Biochemist: The target is shikimate kinase from a Poribacteria bacterium: MLERLLKSNSNIVLVGFMGTGKTSIGKRLSSHLRMRYIDTDNVIERDSQRWISDIFAQDGEEAFRDLETEAVIKVSKLRNHVISTGGGVVLRDNNISILKEYGIVFCLTATPEEIFRRIGHQTHRPLLRTDDPMETIRNMLDSRAPFYAKADFMVDTTDKSFGDVISHIKGIYNNTISS

The starting binder is: MSKIDKELSKTLIDYAKEALEAKKKSPEELKEARKDLNDFHKLVGGDGLFSKMTEEDLQEYKDIIKEIN

Modelled complex:
């Protein structure tokens, strides 16, 4: 009985590259499923009262990863939440294991071309200022692929409406918690 | 260091320089420039860029951030 109640209130965890729709899909999904929404990068910034860029510059990357793991531990104890994660969360196996304890981990994917278009649209100027931004995105995706493969499910968002993606995740989620 | 890593390192430093210039103009412009810098960090933060940067580039970035704060 208790295990079934805990399973039915499992979190939905979204991992994936920037521009795959984690924030927009996550917020819509939380509204559709009457869940709350939280973002681990926002937790880090709120709890530290610092910009992520300042943490990296002042304390270094490993210190940021420690704060990221602390945020993961904190949010993983929640129930009935859609949890969006920062790009580096998947780099530590411990983070994924913690998130899976009470959550189902979905990796949102999209083509490099779609990611480039979505990132550029957000700021009206290129966030990536490399000679070949598409090749830069491909390189980053390739390096992250083994870590994203540790998700429970992969969900391609390319050429799909938000409604189609939400229905897909909802179907997987409902099937998983009823097993 | 790959060509892409060199370009990302340069981009990071350029964003920091833009934030320093924005600080000279107004607190509002600094805030907007810091948002751009922070978004870039969120984009590349999972790829270990700081461990790939040269000591000189990393120190330059740190010095700029220190001057902004």

All structures and effects on binding are computed, not measured.

The first trial is R34I/D39K. Binder Arg34 lies against target Trp51 and forms a salt bridge with Asp54, while binder Asp39 grazes target Met18 and Leu127. What happens?

Structural biologist: The pair is predicted to weaken binding. Ile34 keeps the Trp51 contact without the salt bridge, and Lys39 hydrogen-bonds to the target's Gln122 backbone. Binder Asn38 also loses contacts. Either change could be responsible.

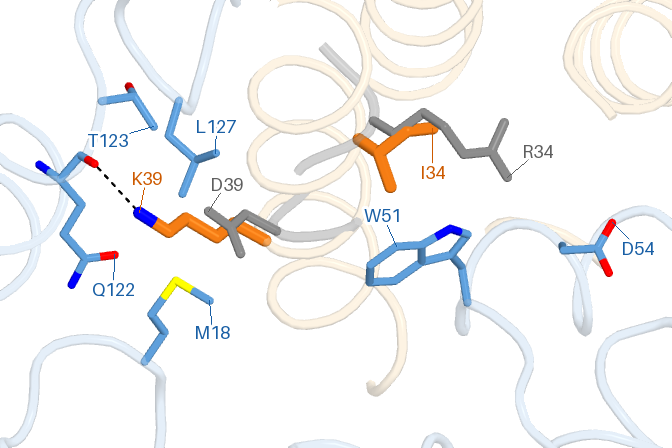
R34I/D39K near target Trp51, Asp54 and Gln122, with old side chains gray, new ones orange and target residues blue. Dashes in these pictures mark polar contacts in a single prediction; some don't hold up in repeat predictions, and the text doesn't count them.

Biochemist: And K42R? Lys42 touches target Asp41 and Ile52 and pairs with Glu45.

Structural biologist: Predicted binding is about the same, so lysine stays. Arginine pairs with target Asp41 and hydrogen-bonds to Asn42, apparently trading one salt bridge for another.

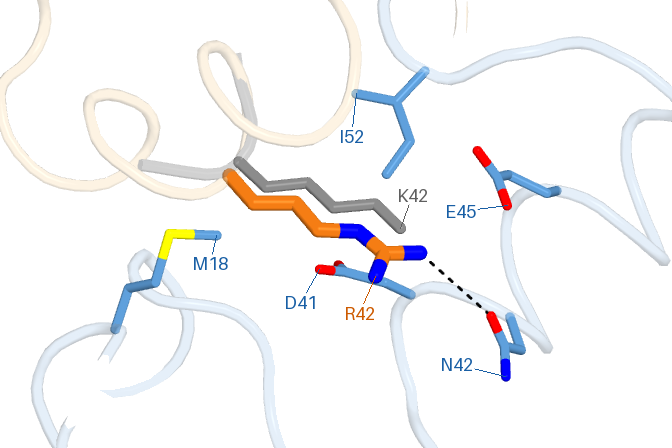
K42R beside target Asp41, Asn42 and Glu45.

Biochemist: What about K42E/G45Y, changing that lysine along with Gly45, whose backbone hydrogen-bonds to target Arg65?

Structural biologist: This variant is predicted to bind more weakly. Tyr45 meets target Phe56, Phe64, Arg65 and Gly88. Glu42 pairs with target Lys22 but sits near Asp41. Charge repulsion or the tyrosine's bulk may outweigh the new contacts.

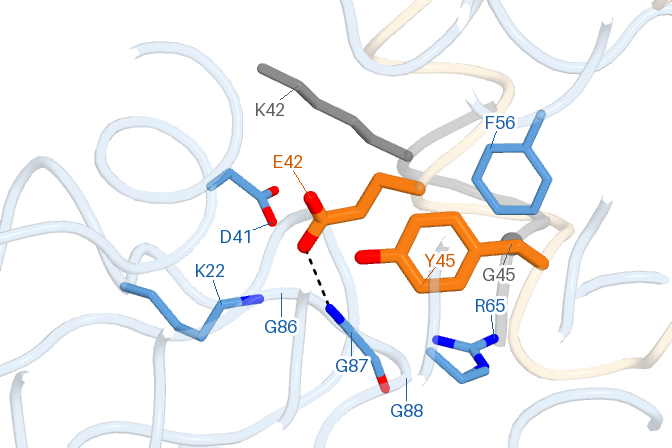
K42E/G45Y among target Lys22, Asp41, Phe56 and Arg65.

Biochemist: In Y15F/L43F, Tyr15 starts out hydrogen-bonded to target Leu127 and Arg129, and Leu43 nestles among target Phe17, Met18, Leu127 and Leu128. The result?

Structural biologist: Binding is predicted to hold steady, and neither change is kept. Phe15 rests against target Arg125, Leu127 and Arg129, while Phe43 reaches target Ile119 and Met140. Added packing may offset the lost hydrogen bonds.

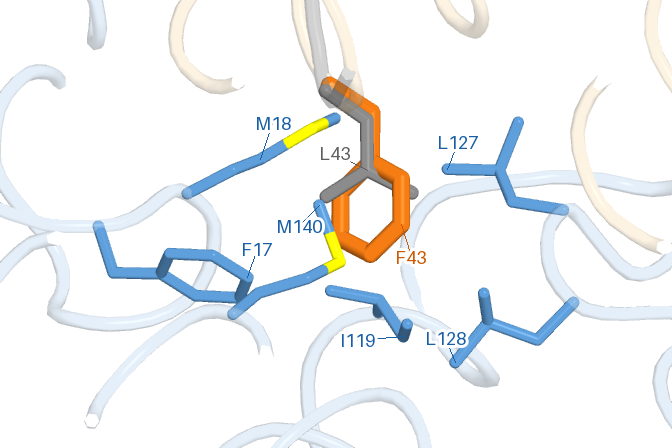
L43F among target Phe17, Met18, Ile119 and Met140.

Biochemist: How does L8Y/N69Y fare? Leu8, in the first helix, contacts target Thr130 and Met140; the terminal Asn69 skims target Asp54 and Gln58.

Structural biologist: It is predicted to diminish binding sharply. Tyr8 touches target Thr136 and Met140, and Tyr69 hydrogen-bonds to target Asp54. Binder Ile4 and Glu7 lose contacts, so the larger ring at position 8 may displace their helix, though its effect isn't isolated.

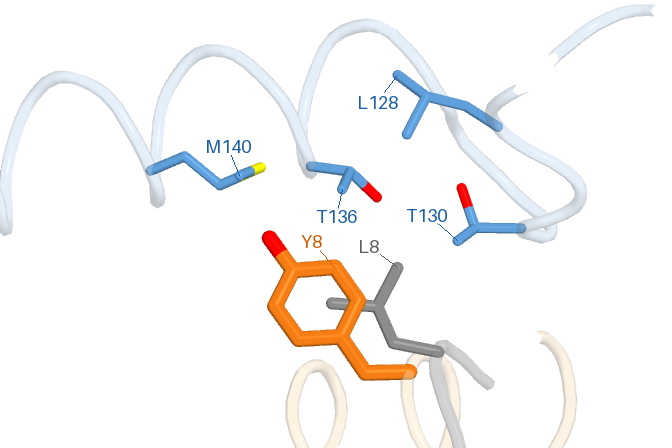
L8Y near target Thr130, Thr136 and Met140.

Biochemist: Next is N38W/G48K. Asn38 touches target Trp51 and hydrogen-bonds to Glu45 and the Ile52 and Ser53 backbones. Binder Gly48 hardly reaches target Glu61.

Structural biologist: Weaker binding is predicted. Trp38 still bonds to Glu45 and leans on Ile52, while Lys48 meets target Glu61 and Leu91. Losing asparagine's bonds to the target backbone is a plausible cause.

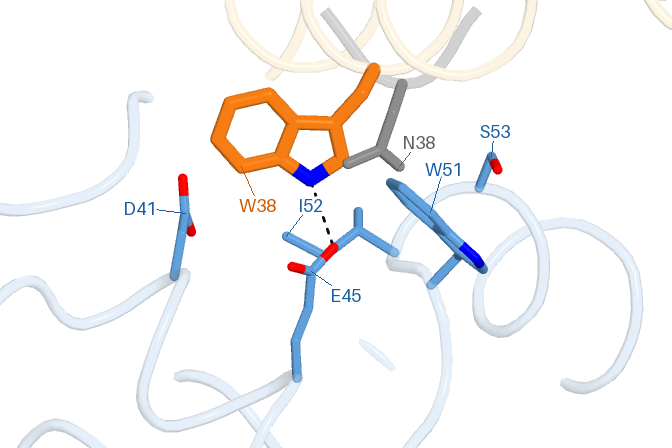
N38W beside target Glu45, Ile52 and Ser53.

Biochemist: And D14Y/R34L? Asp14 only brushes target Arg129, and Arg34 holds target Trp51 and Asp54.

Structural biologist: Together they are predicted to weaken binding greatly. Tyr14 lies against Arg129, which loses its salt bridge to binder Glu18, and Leu34 keeps only Trp51. The broken charge pairs probably matter, but the changes can't be separated.

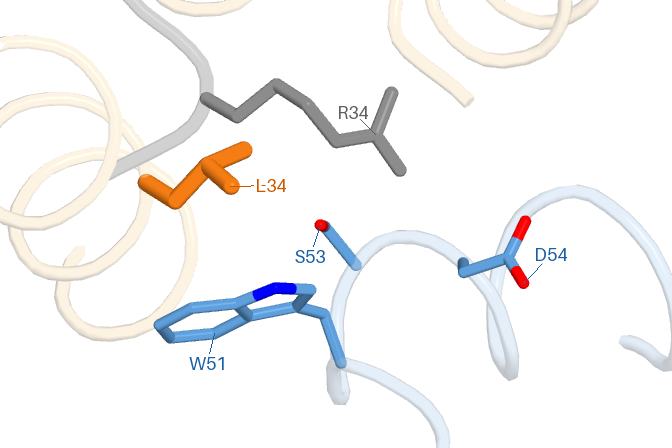
R34L near target Trp51 and Asp54.

Biochemist: What does D39M do, at the second-helix aspartate that grazes target Met18 and Leu127?

Structural biologist: It is predicted to strengthen binding and enters the working design. Methionine settles against both residues, although binder Asp36 loses its salt bridge to target Arg125. A flexible, nonpolar side chain likely suits this greasy patch better than a charged one.

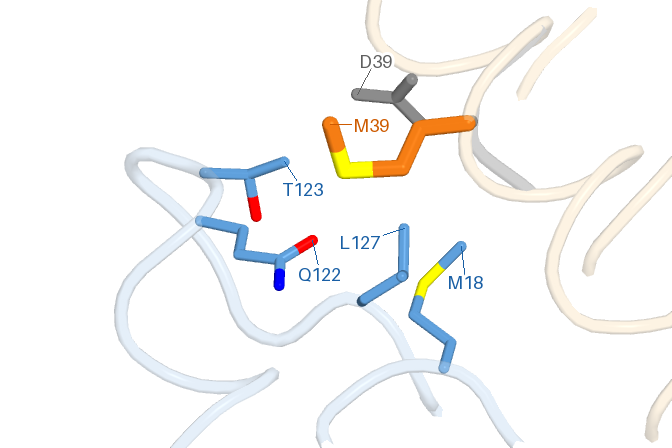
D39M beside target Met18 and Leu127.

Biochemist: Then D47Y/N69K? In the working design, Asp47 touches target Met140 and pairs with Arg144, and Asn69 hydrogen-bonds to target Asp54.

Structural biologist: This variant is predicted to bind more tightly, so both changes carry forward. Tyr47 keeps the Met140 contact without the salt bridge, and Lys69 makes only glancing contact. Binder Gly46 gains a backbone bond to Arg144, and binder Leu43 shifts toward Met140. That resettling may help, though neither change can be credited alone.

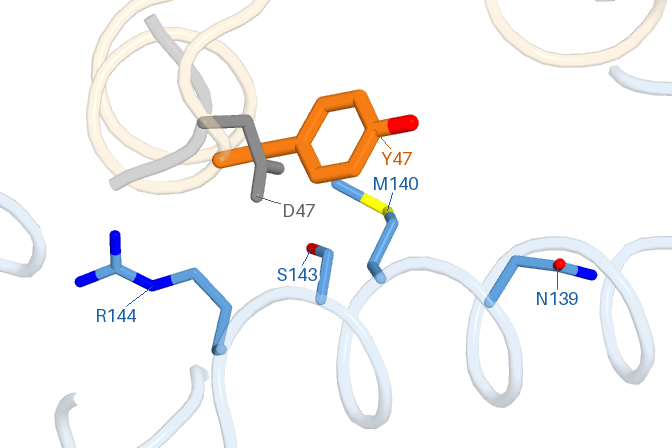
D47Y near target Met140 and Arg144.

Biochemist: What about K3I? Lys3 forms a salt bridge with target Asp131.

Structural biologist: Binding is predicted to be far weaker. Isoleucine finds no lasting contact, and binder Gly45 and Gly46 lose their backbone bonds to the target. The charge pair may anchor the first helix and help seat the whole binder.

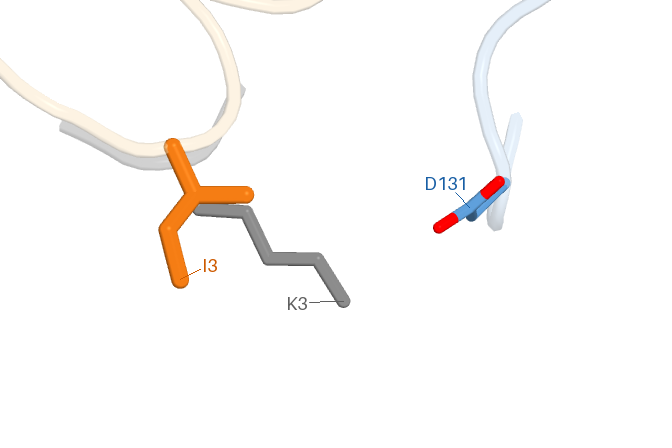
K3I beside target Asp131.

Biochemist: And E7R/L58F? Glu7 touches target Thr130 and Asp131, bonding to the latter's backbone despite their like charges. Leu58, in the third helix, contacts target Phe56.

Structural biologist: The pair is predicted to diminish binding severely. Arg7 retains only Thr130, Phe58 scarcely meets the target, and binder Lys3 loses its salt bridge. Glutamate's backbone bond may be worth more than removing the repulsion, though Phe58 could also contribute.

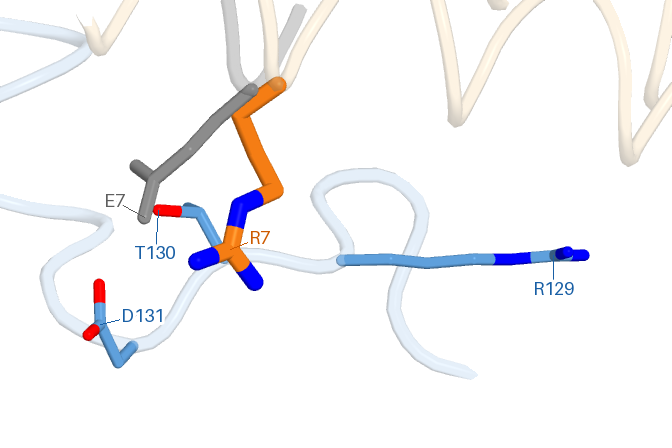
E7R near target Thr130 and Asp131.

Biochemist: How about F40Y? Phe40 rests on target Leu127.

Structural biologist: Predicted binding is essentially unchanged, so phenylalanine stays. Tyrosine makes the same contact, and its hydroxyl seems to add nothing.

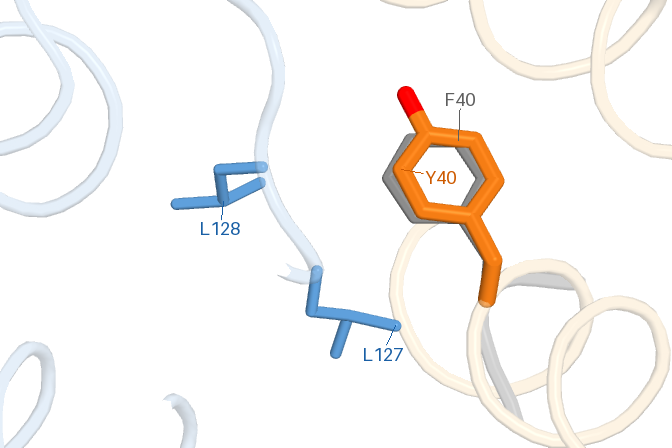
F40Y beside target Leu127 and Leu128.

Biochemist: And H41A? His41 lies against target Ser53 and Phe56.

Structural biologist: That is predicted to boost binding, and it joins the working design. Ala41 keeps only Ser53, and the third helix also loses contact with Phe56. Meanwhile binder Leu37, Met39 and Tyr47 gain contacts with target Ser53, Gln122 and Arg144, respectively. Perhaps the smaller residue lets the second helix sit better; the contacts alone don't settle it.

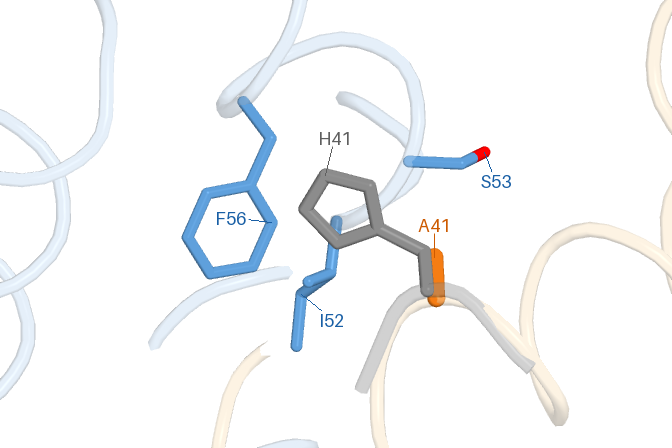
H41A near target Ser53 and Phe56.

Biochemist: What of L43F/K69N? Leu43 now touches target Phe17, Met18, Leu127 and Met140, and Lys69 pairs with target Asp54.

Structural biologist: The variant is predicted to bind about as tightly, and isn't kept. Phe43 adds target Ile119 and Leu128, while Asn69 hydrogen-bonds to Asp54. Both may be tolerated, or their effects may cancel.

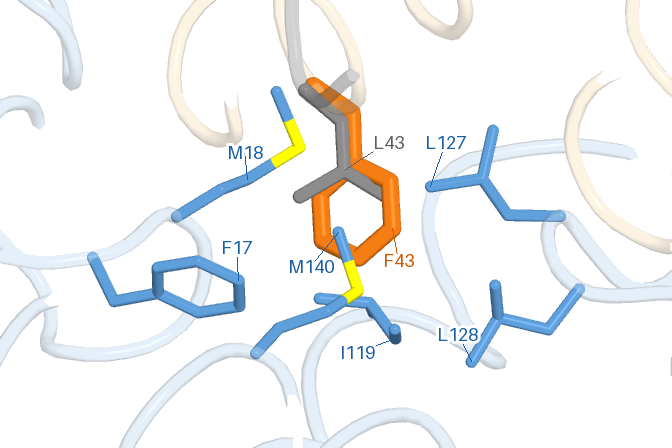
L43F among target Phe17, Ile119, Leu128 and Met140.

Biochemist: And F40Y with Ala41 in place? Phe40 still contacts target Leu127.

Structural biologist: Again it is predicted to preserve binding, and the working design stands. Tyr40 touches the same leucine, suggesting either ring serves.

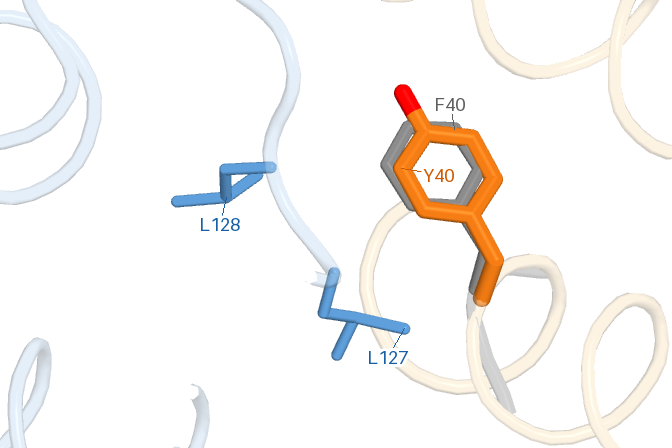
F40Y next to target Leu127 and Leu128.

Biochemist: Which design ranks best overall?

Structural biologist: The one carrying D39M/H41A/D47Y/N69K, predicted to bind far more tightly than the start, with a confidently modelled interface: MSKIDKELSKTLIDYAKEALEAKKKSPEELKEARKDLNMFAKLVGGYGLFSKMTEEDLQEYKDIIKEIK

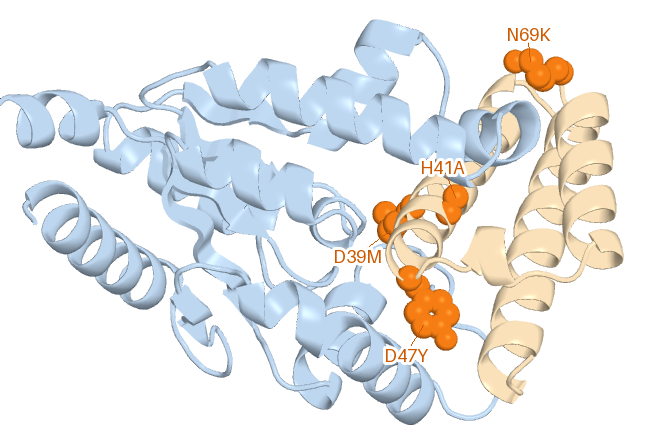
The final complex, with the target pale blue, the binder pale orange and the D39M/H41A/D47Y/N69K side chains as orange spheres.

Biochemist: So what does this target want from a binder?

Structural biologist: The predictions favor a second helix that combines nonpolar packing with well-placed polar groups. That means methionine at 39 against target Met18 and Leu127, leucine or phenylalanine at 43, and a small alanine at 41, with either aromatic ring tried at 40 acceptable. Binder Asn38 bonds to the target backbone, a positive residue at 42 meets target Asp41 or Glu45, and binder Arg34 pairs with target Asp54. Tyr47, against target Met140, is favored in combination with Lys69.

On the first helix, they favor Lys3 and Glu7 beside target Asp131, leucine at 8, and Glu18 paired with target Arg129. The clearest thing to avoid is replacing Lys3 with a nonpolar residue such as isoleucine. Paired changes also caution, less decisively, against large rings at 8, 14, 38 or 45, charge reversals at 7 or 42, and nonpolar replacements for Arg34.